A methionine on a helix of the target, a PIN domain-containing protein from Bacillota, lies where both helices of a 64-residue minibinder meet the target surface. Nothing here comes from an assay: the structures and all effects on binding are a model's predictions.

Target sequence: MSGVLLDTNIAVDFLRSQRKSRPKNEKAVFDQQSAVTLIEQLIQDDRDILFSVVTLKELLQYPYISCEEEERINKILPMFSTVLPLDERIGRIAALYSRESAEYREKHIEDCYIAATAAAYRLPLYTKNPKDFEYVKDPSLNIVVPYDYRRANGI

Starting binder sequence: MSEELLKIIDTYMGIRAKLEKELEEAKGDDKKSKEIKEIMRKVHKIFQKPFFKVFDKDYEELFQ

Here is the predicted structure of the unmutated complex.
């Protein structure tokens, strides 16, 4: 059985489903329910759920993050997932991707490292926004969009 | 979060903290470190089903 590397946007959807506040709109309802369903299905299928340490940085970097949100991240994510560290192998792959794209040298550094992590571990990368990874020129990287509100609703 | 869900989380995190301490104390002993890491992986898997069983119940009650 192989693992799955989940992008930050899926983690965000799952964590938002744990808030008491109502979702803002129908897309938010769909996305949050889909993230929960995805994670439960992966666990039922005995798939390892993995995140990059870069995702952890992105979740926690918000300057006015509430104590409640930080605690939610620190308590809930570890229950079902493992955080993968950055290492030299990932750094070399990220450098290669950045050589091929100014976007990754200048703007989308986190996405570059997430893609490099998936490549280094030979994991499928699950994301809501495949355009975030369009500058990756690695045919071995398997990018999967596990749910999409527009596609599910014929938009 | 329900009291039941928090209890599962706190129990797992307490066990994980003890295993992390044991892993740090085993630093330099490759065989013992591998054994502790395998125990940590098994404990993690054992807690996932109970966690989501309670999580599903709490989630359904939120949207009644």
């Amino acid at each position: 059985m192989s693992g799955v590397l989940l992008d930050t946007n899926i983690a965000v959807d799952f964590l938002r489903s744990q808030r008491k506040s109502r979702p803002k709109n129908e897309k938010a309802v769909f996305d949050q329910q889909s993230a929960v369903t995805l994670i439960e299905q992966l666990i039922q299928d005995d798939r390892d759920i993995l995140f990059s340490v870069v995702t952890l940085k992105e979740l926690l970097q918000y300057p006015y993050i509430s104590c409640e949100e930080e605690e939610r991240i620190n308590k809930i994510l570890p229950m079902f997932s493992t955080v993968l560290p950055l290492d030299e192998r990932i750094g070399r792959i990220a450098a290669l991707y950045s050589r091929e794209s100014a976007e990754y040298r200048e703007k989308h550094i986190e996405d570059c490292y997430i893609a490099a992590t998936a490549a280094a571990y030979r994991l499928p990368l699950y994301t809501k926004n495949p355009k975030d990874f369009e500058y990756v020129k690695d045919p071995s990287l398997n990018i999967v969009v596990p749910y999409d509100y527009r596609r599910a609703n014929g938009i | 979060m329900s009291e039941e869900l928090l209890k599962i989380i706190d129990t797992y995190m307490g066990i994980r903290a003890k295993l992390e301490k044991e892993l740090e104390e085993a630093k330099g002993d490759d065989k013992k470190s591998k054994e502790i890491k395998e125990i940590m992986r098994k404990v993690h898997k054992i807690f996932q089903k109970p966690f989501f069983k309670v999580f599903d119940k709490d989630y359904e009650e939120l949207f009644q």

Each variant carries one mutation in the binder and is compared with the baseline, the best design up to that point.

## Variant 1: position 48

Does alanine in place of Gln48 enhance binding to the target?

Prediction: No, it greatly reduces binding. Gln48, on the binder's second helix, rests against target Phe80. With alanine the model finds no reliable binding arrangement, perhaps because a methyl group is too short to cover that ring.

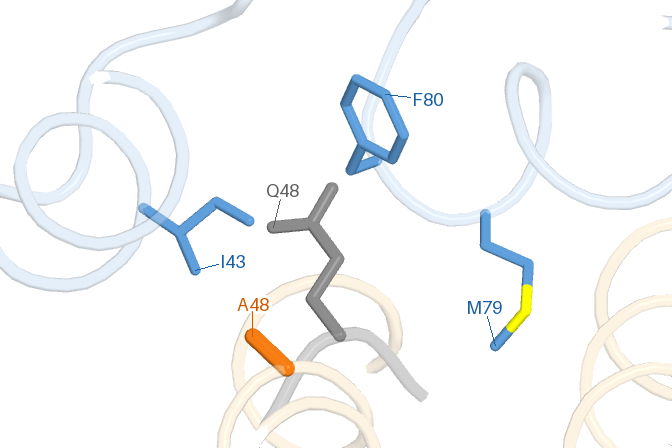
Alanine (orange) in place of Gln48 (gray), with target Ile43, Met79 and Phe80 in blue. Throughout, dashed lines are the polar contacts of just the one model drawn; some don't hold up in repeat predictions, and the text doesn't count them.

## Variant 2: position 45

Which better describes the variant with threonine in place of Lys45: a stronger binder than the baseline, or a weaker one?

Prediction: A much weaker one. Lys45, on the second helix, forms salt bridges with target Asp46 and Asp48. Short, uncharged threonine cannot make such ion pairs, which probably explains why the variant cannot be docked with confidence.

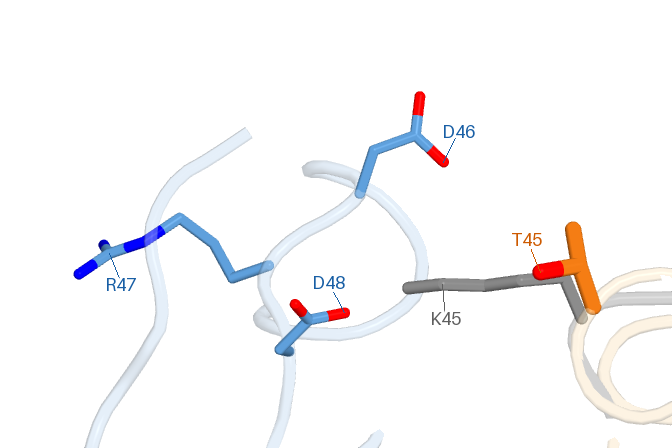
Threonine in place of Lys45, with target Asp46, Arg47 and Asp48.

## Variant 3: position 55

If tyrosine in place of Phe55 is the only difference from the baseline, does binding remain the same?

Prediction: Yes, it stays about the same. Either ring on the second helix lies against target Phe14, Gln18 and Val36. Tyrosine adds hydrogen bonds to target Ser17 and Gln18, but these may only repay the cost of separating polar groups from water. The baseline keeps phenylalanine.

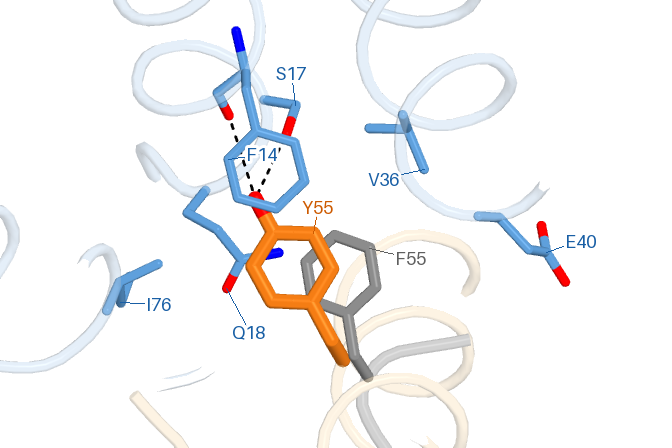
Tyrosine in place of Phe55, with target Phe14, Ser17, Gln18 and Val36.

## Variant 4: position 8

Can you tell whether lysine in place of Ile8 improves or worsens binding?

Prediction: It worsens it sharply. Ile8, on the first helix, only grazes target Met79, yet the variant has no dependable placement. So slight a contact does not explain the loss, though a charge may be poorly tolerated beside this nonpolar patch.

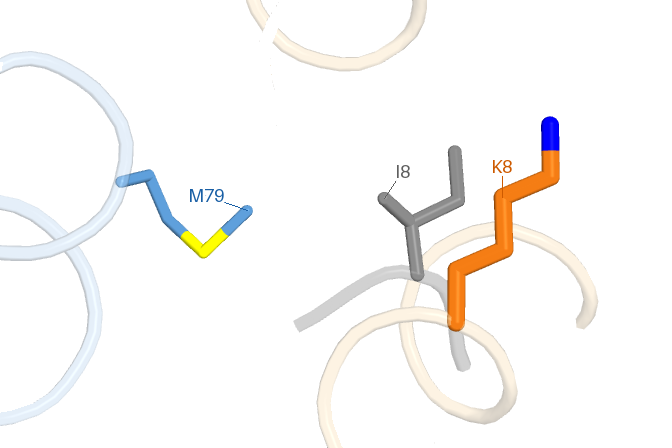
Lysine in place of Ile8, overlaid on the baseline's pose, with target Met79.

## Variant 5: position 12

Does lysine in place of Tyr12 enhance binding?

Prediction: No, it reduces binding severely. Tyr12, on the first helix, presses against target Met79, and with lysine the complex becomes uncertain. Aromatic rings pair well with methionine's sulfur-bearing side chain, so losing the ring is a likely cause.

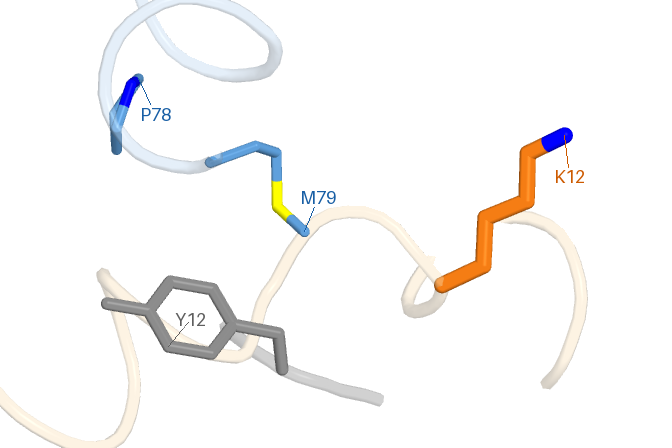
Lysine in place of Tyr12, overlaid on the baseline's pose, with target Pro78 and Met79.

## Variant 6: position 16

Is the variant with tyrosine in place of Arg16 a stronger binder than the baseline, or a weaker one?

Prediction: A weaker one. Arg16, on the first helix, makes only glancing contact with target Pro78. The model cannot position the tyrosine variant reliably, and the contacts leave the decline unexplained.

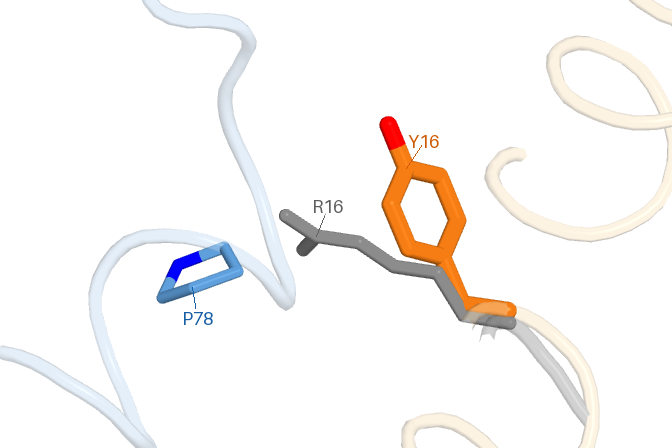
Tyrosine in place of Arg16, with target Pro78.

## Variant 7: position 51

With leucine in place of Phe51 as the only change, does binding remain the same?

Prediction: No, it decreases greatly. Phe51 meets target Met79 from the second helix, whereas the leucine variant settles into no convincing complex. Leucine is also hydrophobic, which suggests that the ring's size or flat face matters here.

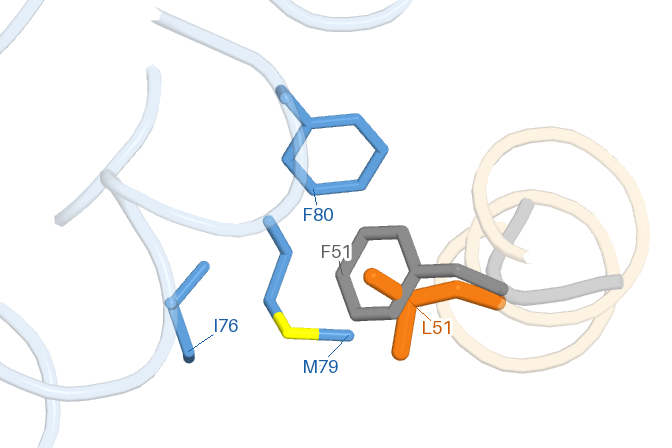
Leucine in place of Phe51, with target Ile76, Met79 and Phe80.

## Variant 8: position 44

Does arginine in place of His44 improve or worsen binding?

Prediction: Neither; it looks neutral. His44, on the second helix, hydrogen-bonds to the target backbone at Pro78 and Met79 and touches Ser81. Arginine bonds to the target backbone at Pro78 and Ser81, bonds to Thr82 as well, and leans on Met79.

Elsewhere, binder Met1 and Tyr59 gain contact with target Arg72 and Gln33, respectively. Binder Gln48 trades its packing against target Phe80 for a bond to the Met79 backbone, and binder Lys45 loses its salt bridge to target Asp48. Gains and losses seem to cancel, and histidine stays.

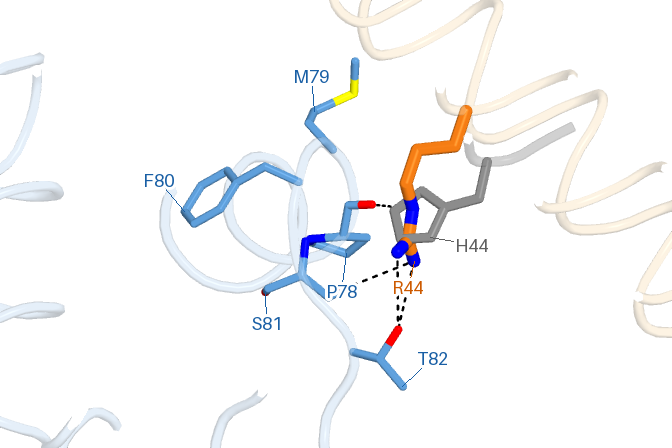
Arginine in place of His44, with target Pro78, Met79, Ser81 and Thr82.

## Variant 9: position 16

Does methionine in place of Arg16 enhance binding?

Prediction: No, it reduces binding. Arginine scarcely reaches target Pro78, but methionine, like tyrosine, leaves the binder's placement in doubt. Both mutations remove a positive charge from the first helix, so that charge may matter, although no direct contact shows how.

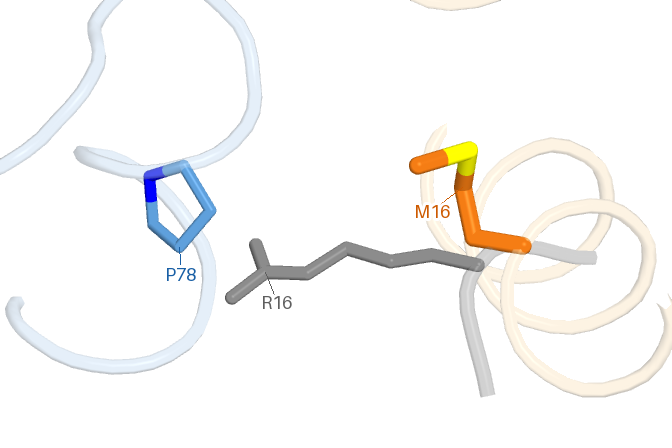
Methionine in place of Arg16, with target Pro78.

## Variant 10: position 9

Which better describes the variant with tryptophan in place of Ile9: a stronger binder or a weaker one?

Prediction: A weaker one. Ile9, on the first helix, fits against target Lys75 and Met79. Tryptophan yields no trustworthy docked structure, possibly because its fused rings need more room than this spot offers.

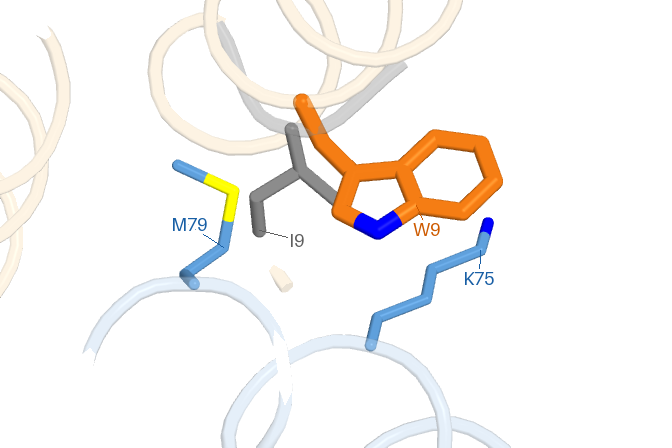
Tryptophan in place of Ile9, with target Lys75 and Met79.

## Variant 11: position 44

If methionine in place of His44 is the only difference, does binding remain the same?

Prediction: Yes, roughly the same. Methionine gives up histidine's hydrogen bonds to the target backbone and lies along target Met79, Phe80 and Ser81. Binder Tyr12 meanwhile gains packing and a backbone hydrogen bond at target Pro78. As with arginine, one set of contacts apparently substitutes for another, and the baseline is unchanged.

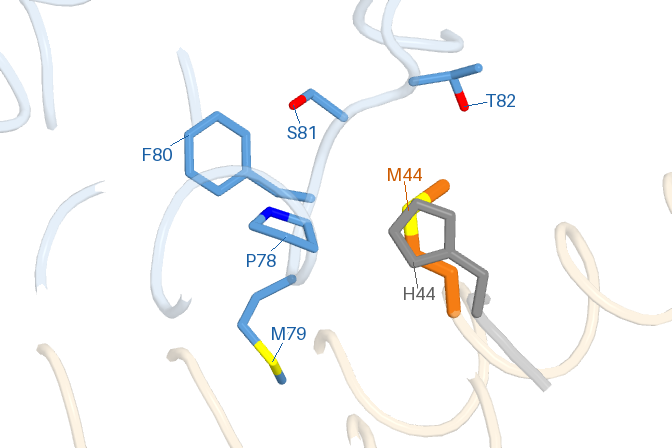
Methionine in place of His44, with target Pro78, Met79, Phe80 and Ser81.

## Variant 12: position 12

Can you tell whether proline in place of Tyr12 improves or worsens binding?

Prediction: It worsens it greatly, and no credible complex emerges. Like lysine, proline removes the ring that covers target Met79, the likeliest shared cause. Proline also lacks a backbone amide hydrogen and may distort the first helix.

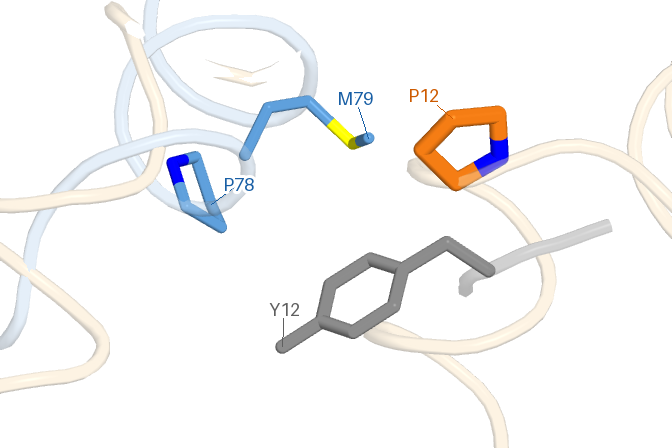
Proline in place of Tyr12, overlaid on the baseline's pose, with target Pro78 and Met79.

## Variant 13: position 56

Does arginine in place of Asp56 enhance binding?

Prediction: Yes, it greatly enhances binding. Asp56, on the second helix, holds a negative charge close to target Glu40, which is also negative. Arginine forms a salt bridge with that glutamate, so the gain probably comes from turning repulsion into attraction. Nearby, binder Phe52 gains contact with target Val36 and loses it with target Phe80. This variant becomes the baseline.

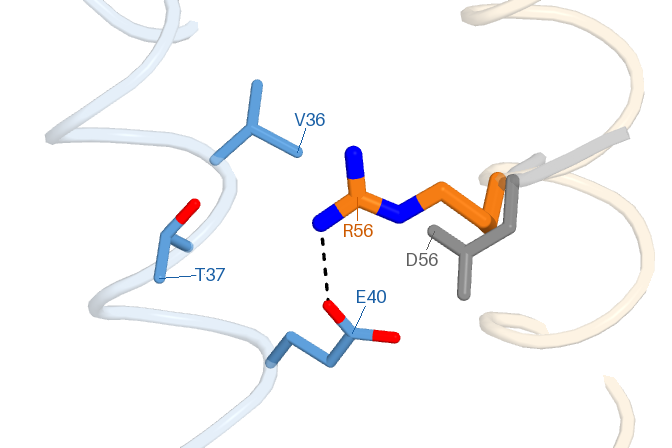
Arginine in place of Asp56, with target Val36, Thr37 and Glu40.

## Variant 14: position 41

Is the variant with tyrosine in place of Arg41 a stronger binder than the baseline, or a weaker one?

Prediction: A stronger one. Arg41, on the second helix, has no lasting contact with the target. Tyrosine both rests against target Asp48 and hydrogen-bonds to it. Arginine might seem the natural partner for an aspartate, but the stiffer tyrosine appears better placed to engage it. The mutation joins Arg56 in the baseline.

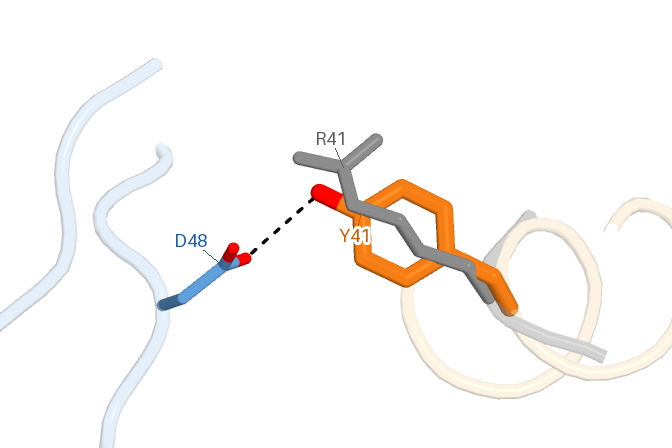
Tyrosine in place of Arg41, with target Asp48.

## Variant 15: position 63

With arginine in place of Phe63 as the only change from the baseline, does binding remain the same?

Prediction: No, it increases. Phe63, at the end of the second helix, does not consistently touch the target. Arginine hydrogen-bonds to the target backbone at Ser17, Arg19 and Ser21 and lies against target Pro23. Its long reach and hydrogen-bond donors probably suit the exposed carbonyls where a target helix gives way to a loop. This mutation is also carried forward.

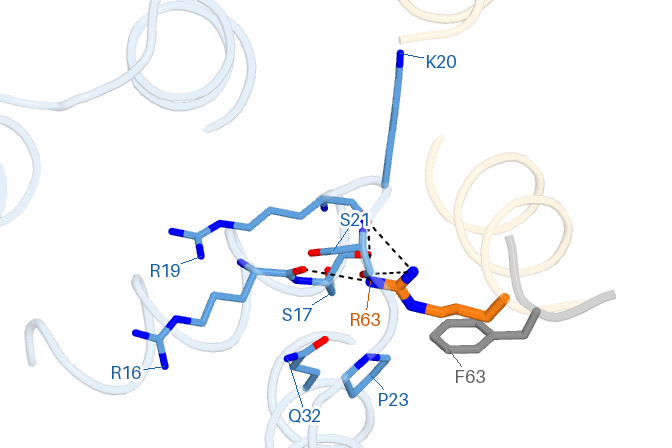
Arginine in place of Phe63, with target Ser17, Arg19, Ser21 and Pro23.

## Variant 16: position 9

Does phenylalanine in place of Ile9 improve or worsen binding?

Prediction: Neither; it looks neutral. Phenylalanine keeps isoleucine's contacts with target Lys75 and Met79, suggesting room for a single ring, though tryptophan fares worse on the starting design.

Binder Met1 and Leu6 gain contact with target Arg72 and Lys75, respectively, and binder Gln48 bonds to the backbone of target Phe80. In exchange, binder Met13, His44 and Lys49 lose their respective contacts with target Pro78, Phe80 and Gln44. These shifts seem to balance, and isoleucine stays.

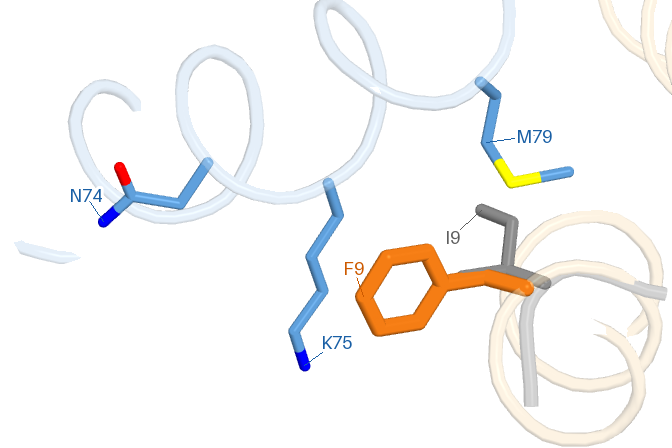
Phenylalanine in place of Ile9, with target Asn74, Lys75 and Met79.

## The resulting design

The best design combines tyrosine in place of Arg41, arginine in place of Asp56 and arginine in place of Phe63. It is predicted to bind far better than the starting binder, and its interface is modelled with confidence.

Final binder sequence: MSEELLKIIDTYMGIRAKLEKELEEAKGDDKKSKEIKEIMYKVHKIFQKPFFKVFRKDYEELRQ

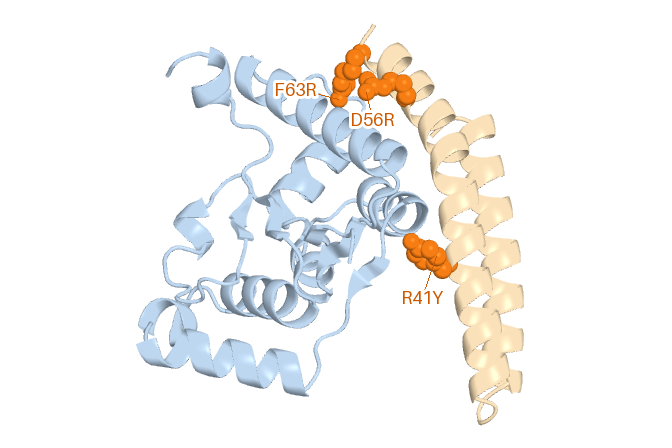
The whole final complex, with the target pale blue, the binder pale orange and the mutated side chains Tyr41, Arg56 and Arg63 as orange spheres.

## What this target wants from a binder

The predictions favor nonpolar cover for target Met79, with aromatic rings at binder positions 12 and 51 and isoleucine or phenylalanine at 9. They also favor keeping binder Gln48 against target Phe80. Binder Phe52, never varied here, and either phenylalanine or tyrosine at 55 cover the patch around target Phe14 and Val36. Binder position 44 accepts histidine, arginine or methionine.

Around this core, the predictions favor matched polar partners: binder Lys45 for target Asp46 and Asp48, binder Tyr41 for target Asp48, binder Arg56 for target Glu40, and binder Arg63 for the target backbone from Ser17 to Ser21.

On the binder, they argue against a negative charge at 56, short side chains at 45 and 48, loss of the ring at 12 or 51, and tryptophan at 9. They also favor retaining binder Ile8 and Arg16, since even residues that hardly touch the target can be costly to replace.